Client: The target is a carboxypeptidase-like regulatory domain-containing protein from Chitinophagaceae, possibly just one domain.

Target sequence: MQNKQLLFVLLILFFSSRGIAQADSRTLTGIVTTEHGTPIEGVSVQIKGKRYFSGSQADGIYYIPVKESDSVLVFRYAGYNTQEVKITGEREYNISLRKKTPQFASSFR

Starting nanobody: DVQLQASGGGSVQAGGSLRLSCVASQNISKFPVMGWYRQVPGSQRERVALIAGSLTRYAGSVEGRFTISRDNAKNSIYLQMNNLKPEDSAVYYCRANNGGSYWGQGTQVTVSS

Consultant: All structures and binding effects here come from computation rather than experiment.

Client: Numbering each chain sequentially, what does tyrosine in place of the nanobody's Leu50 do?

Consultant: It is predicted to be harmful. Leu50, in CDR2, rests against the target's Ile31, while the variant has no reliable pose. The larger ring may not fit there.

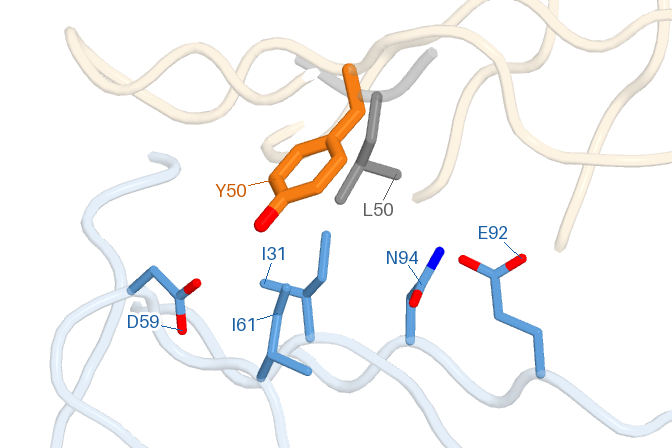
Tyrosine in place of Leu50 near target Ile31, with old side chains gray, new ones orange and target residues blue. Each close-up shows one of several predicted models, with close polar atoms joined by dashes; the text counts only contacts that most of the models share.

Client: What about isoleucine in place of Val33 and histidine in place of Leu55?

Consultant: Predicted binding is greatly improved, making this the current lead. In CDR1, Val33 touched the target's Ile31 and Asn94; isoleucine also reaches Thr33 and Ile95, plausibly filling that space better. His55, in CDR2, keeps leucine's contact with target Pro39 but not Asp59. The nanobody's Trp103 gains a hydrogen bond to target Glu90, while its Gly53 and Asn97 lose theirs and Leu50 leaves target Ile31. Neither substitution can be credited alone.

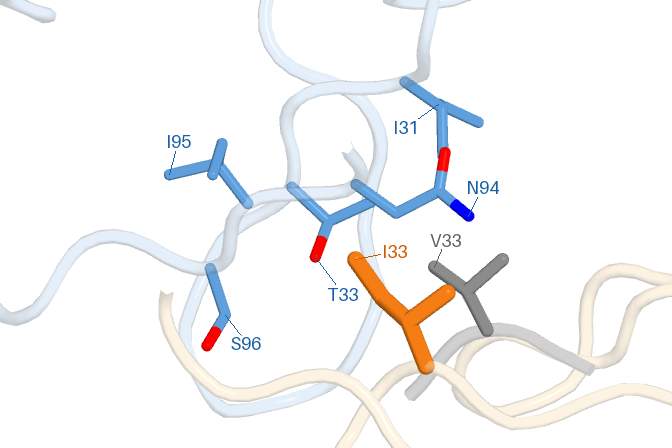
Isoleucine in place of Val33, with target Ile31, Thr33, Asn94 and Ile95.

Client: And tyrosine in place of Ile33, with histidine in place of Arg95?

Consultant: By the model, this is far less likely to bind, and no dependable pose emerges. Tyrosine may crowd the space Ile33 filled. Histidine, shorter and mostly neutral, is unlikely to reproduce the salt bridges from Arg95, in CDR3, to the target's Glu90 and Glu92.

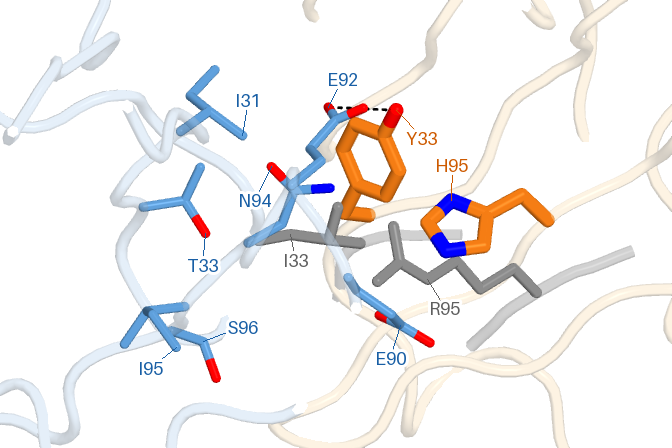
Tyrosine in place of Ile33 and histidine in place of Arg95, with target Ile31, Glu90 and Glu92.

Client: Suppose histidine goes in place of both Ile33 and Arg95?

Consultant: Predicted binding is sharply reduced, again without a trustworthy pose. A polar ring may sit poorly against the target's Ile31 and Ile95, but both rounds share His95, so the cause stays open.

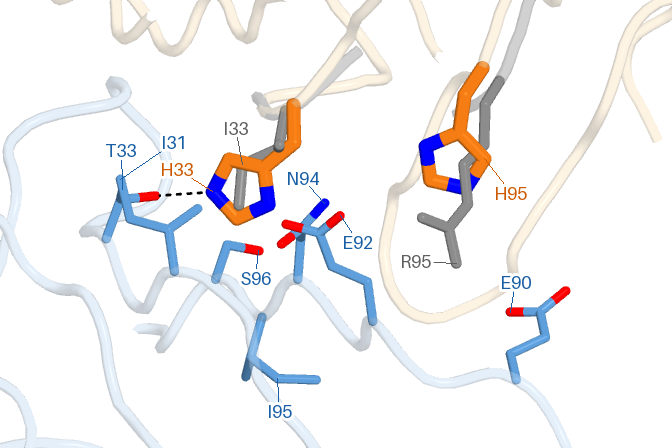
Histidine in place of Ile33 and Arg95, with target Ile31, Ile95, Glu90 and Glu92.

Client: How about aspartate in place of Ser29 and arginine in place of Ile33?

Consultant: The pair is predicted to be very harmful, leaving the pose uncertain. Ser29, in CDR1, had no lasting contact, so I suspect the long, charged arginine beside the target's isoleucines.

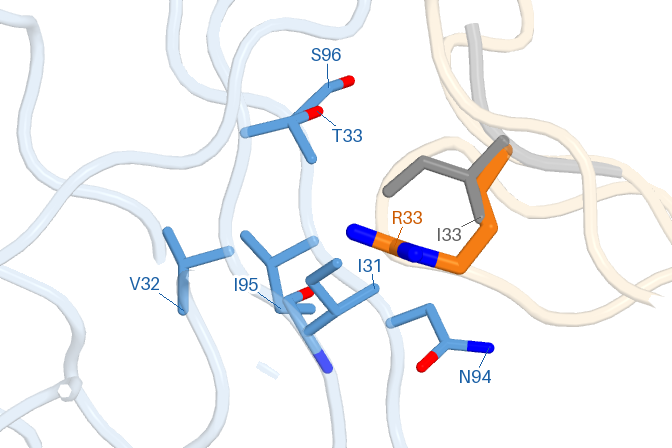
Arginine in place of Ile33, laid onto the earlier design's pose, near target Ile31 and Ile95.

Client: What follows from phenylalanine in place of Arg57 and histidine in place of Arg95?

Consultant: Binding becomes much less likely in the model, which cannot place the nanobody with confidence. Arg57, in CDR2, formed a salt bridge with target Asp59, which phenylalanine cannot do. Losing both arginines may cost too much beside these acidic residues.

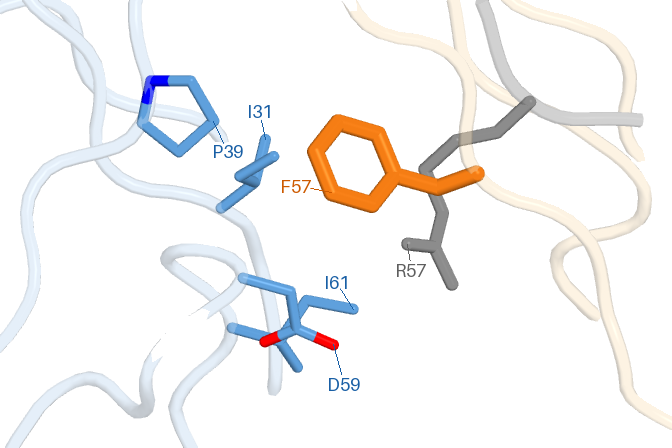
Phenylalanine in place of Arg57, with target Asp59 and Ile61.

Client: And glutamate in place of Pro32, with proline in place of Asn98?

Consultant: Predicted binding is heavily reduced, with no settled pose. Pro32, in CDR1, lay against the target's Glu35 and Ser96, so glutamate could meet a like charge. Asn98 had no consistent contact, though proline could distort CDR3.

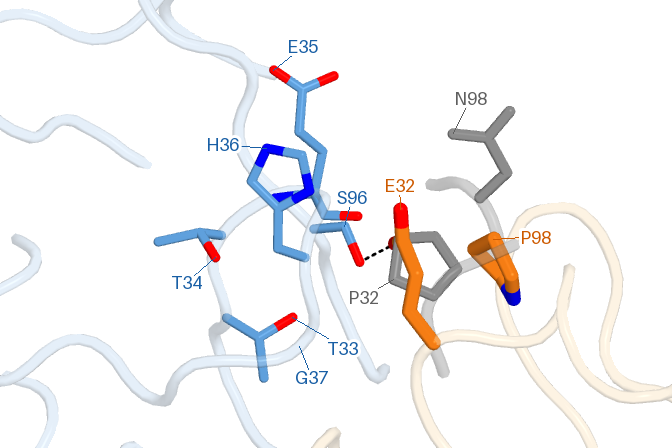
Glutamate in place of Pro32 and proline in place of Asn98, with target Glu35 and Ser96.

Client: What of serine in place of Gly53 and tyrosine in place of Gly99?

Consultant: Together they are predicted to be helpful, and both enter the current lead. The glycines only grazed the target. Now Ser53, in CDR2, rests on target Gly37, and Tyr99, in CDR3, lies against Ser96 and Arg98, where a broad ring could cover arginine's long side chain. The nanobody's Tyr37 and Asn97 also gain hydrogen bonds to target Asn94, and Leu50 returns to target Ile31.

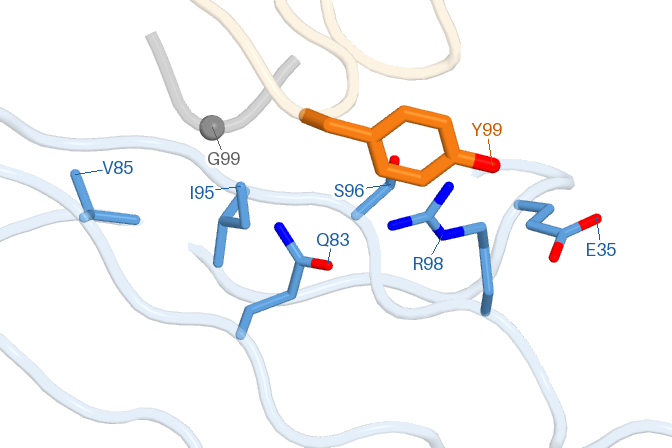
Tyrosine in place of Gly99, with target Gln83, Ser96 and Arg98.

Client: Then glutamate in place of Ser53 and serine in place of Tyr99?

Consultant: That variant is much less likely to bind, by the model. Glu53 keeps the contact with target Gly37 and adds a hydrogen bond to Thr38, but Ser99 loses target Arg98 and only brushes Gln83 and Ser96. The nanobody's Ala52 also leaves target Gly37. The lost packing may outweigh the new bond.

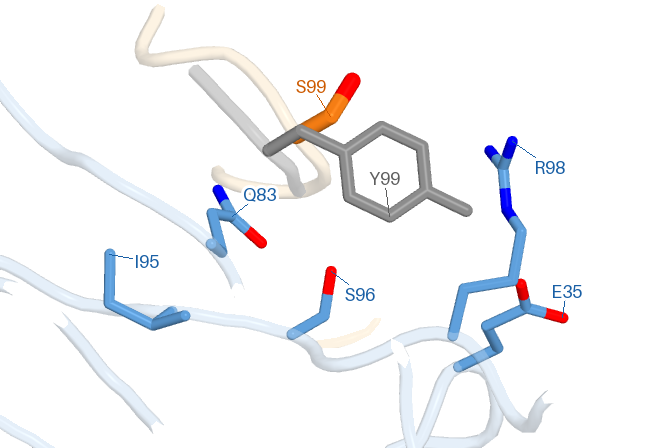
Serine in place of Tyr99, with target Gln83, Ser96 and Arg98.

Client: How do aspartate in place of Asn97 and alanine in place of Tyr99 fare?

Consultant: Predicted binding is greatly reduced. Asp97, in CDR3, still touches target Asn94 but loses the hydrogen bond, and alanine merely grazes target Gln83. The nanobody's Asn98 also loses its backbone hydrogen bonding to target Ser96, suggesting a loosened loop.

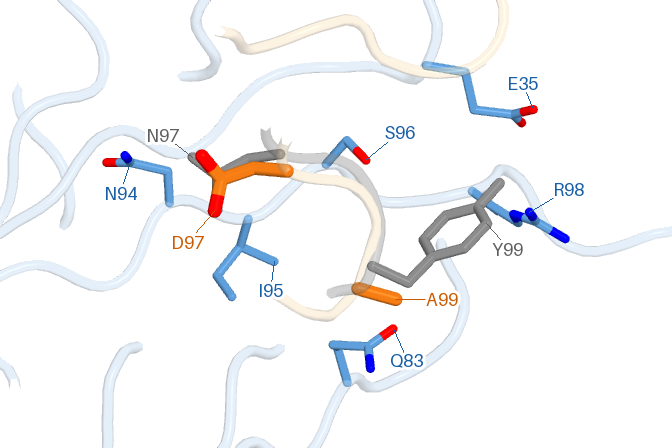
Alanine in place of Tyr99 and aspartate in place of Asn97, with target Gln83, Asn94 and Ser96.

Client: And lysine in place of Arg57, with methionine in place of Tyr99?

Consultant: These are predicted to be harmful. Arg57 here lay against the target's Asp59 and Ile61, bonding to Asp59's backbone; lysine makes only a salt bridge with Asp59. Methionine trades target Ser96 and Arg98 for Gln83, and the nanobody's Asn98 loses its bond to Ser96's backbone. A flexible chain may be a poor stand-in for the ring.

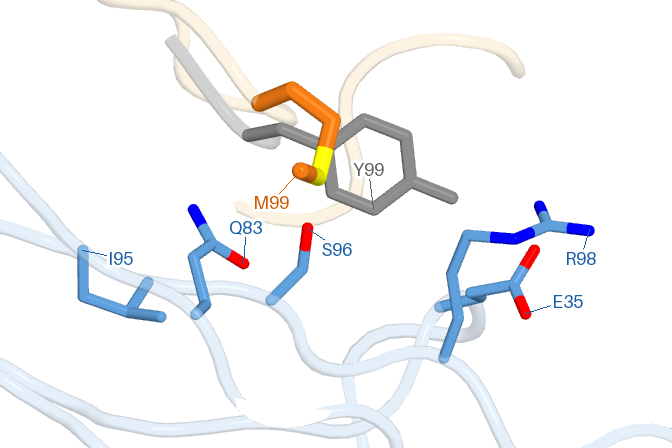
Methionine in place of Tyr99, with target Gln83, Ser96 and Arg98.

Client: What about threonine in place of Asn97 and serine in place of Tyr99?

Consultant: The model finds binding less likely. Threonine touches target Asn94 without the hydrogen bond, serine scarcely reaches target Gln83, and the nanobody's Asn98 again loses its bonds to target Ser96. The contacts don't explain why this costs less than aspartate with alanine.

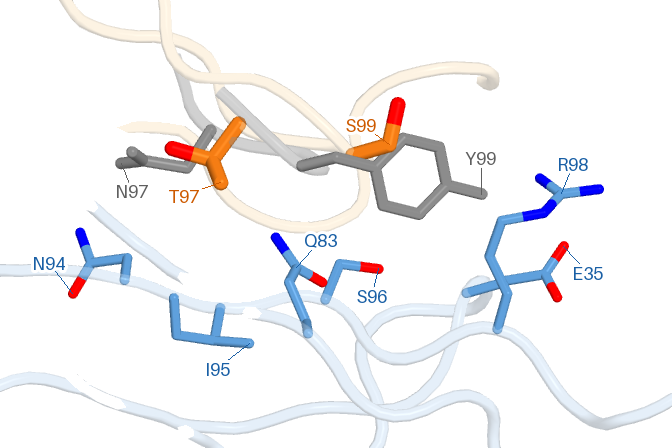
Serine in place of Tyr99 and threonine in place of Asn97, with target Gln83, Asn94 and Ser96.

Client: What does glutamine in place of Pro32 do alone?

Consultant: It is predicted to be very harmful, and no credible pose remains. Glutamine is neutral, so repulsion cannot explain this. Proline's rigid ring may shape CDR1 to meet the target's Glu35 and Ser96.

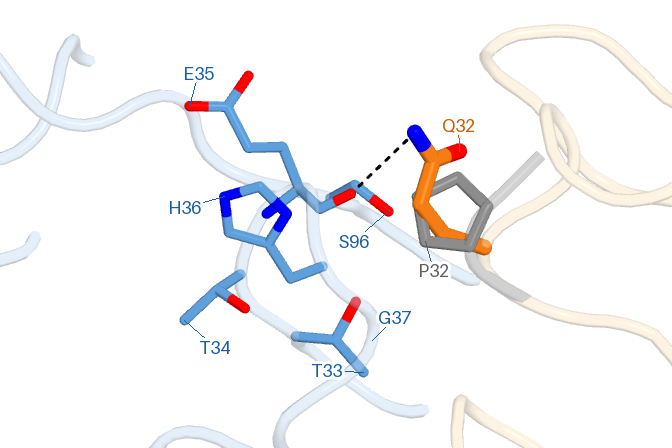
Glutamine in place of Pro32, with target Glu35 and Ser96.

Client: And asparagine in place of Arg95?

Consultant: Predicted binding is improved, and this becomes the current lead. Arginine's salt bridge to target Glu90 and hydrogen bond to Glu92's backbone disappear, and asparagine only skims target Asn94. However, the nanobody's framework Arg45 now pairs with Glu90, Gln44 bonds to target Gly89's backbone, and Tyr99's backbone bonds to target Gln83, although Asn97 and Trp103 lose hydrogen bonds. The smaller residue may let the interface resettle. So losing Arg95's charge cannot by itself explain the histidine rounds.

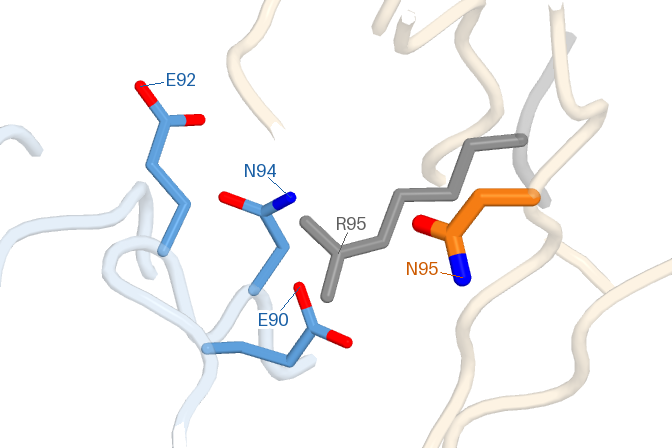
Asparagine in place of Arg95, with target Glu90, Glu92 and Asn94.

Client: How about asparagine in place of Pro32?

Consultant: By the model, binding is far less likely, with no convincing pose. A shorter amide does not stand in for proline against the target's Glu35 and Ser96 either, again suggesting that the ring matters.

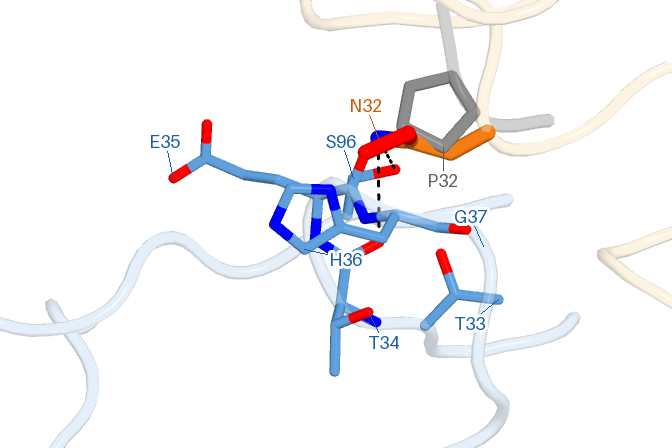
Asparagine in place of Pro32, with target Glu35 and Ser96.

Client: And lysine in place of Arg57, with tryptophan in place of Tyr99?

Consultant: Predicted binding is strongly reduced. Lysine exchanges arginine's packing on target Ile61 for a salt bridge with Asp59. Tryptophan touches the target's Arg98 and Gln83 but loses the backbone hydrogen bond to Gln83, and the nanobody's Gln44 loses its bond to target Gly89. Either substitution could be responsible.

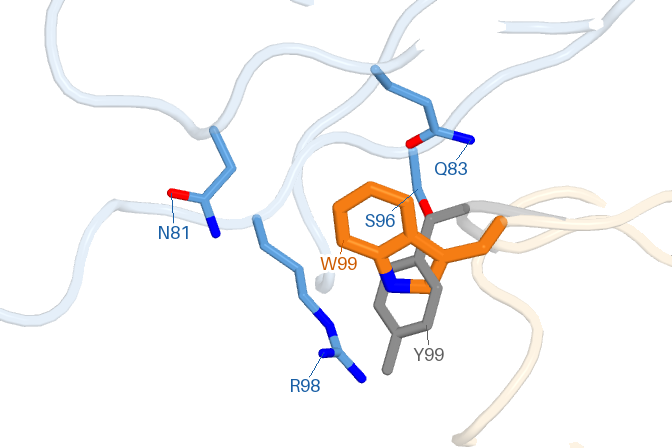
Tryptophan in place of Tyr99, with target Gln83, Ser96 and Arg98.

Client: Which design comes out best?

Consultant: The one carrying Ile33, Ser53, His55, Asn95 and Tyr99. Its predicted binding is greatly improved over the start, with a confidently modelled interface.

Final sequence: DVQLQASGGGSVQAGGSLRLSCVASQNISKFPIMGWYRQVPGSQRERVALIASSHTRYAGSVEGRFTISRDNAKNSIYLQMNNLKPEDSAVYYCNANNYGSYWGQGTQVTVSS

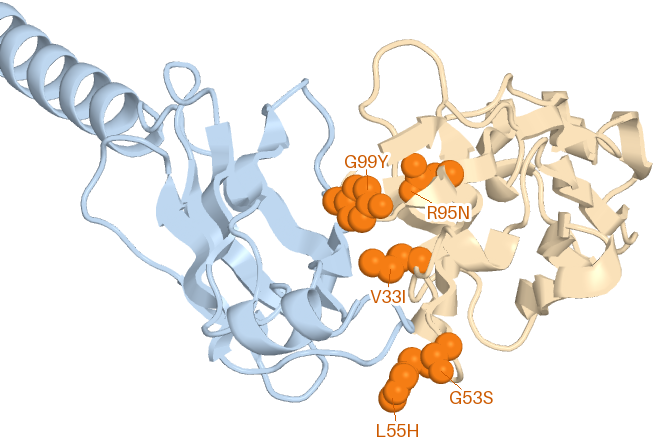
The final complex, with the target pale blue, the nanobody pale orange and side chains differing from the start as orange spheres.

Client: What does this target want from a binder?

Consultant: The predictions favor aliphatic side chains, Ile33 and Leu50, against the target's strand residue Ile31, with proline at binder position 32. They favor Tyr99 against target Arg98, beside Asn97 and Asn98, which meet target Asn94 and Ser96. In CDR2, small Ser53, His55 and long Arg57 cover the target's Gly37, Pro39 and Ile61. Framework Arg45, Arg47 and Tyr37 meet the acidic loop at target Glu90 and Glu92, while binder position 95 does better with asparagine than arginine.

The predictions argue against replacing Pro32 with a polar side chain or putting tyrosine at 50. Rings or charge at 33, histidine at 95, and replacements for Arg57, Asn97 or Tyr99 also look unfavorable, though those appeared only in paired substitutions.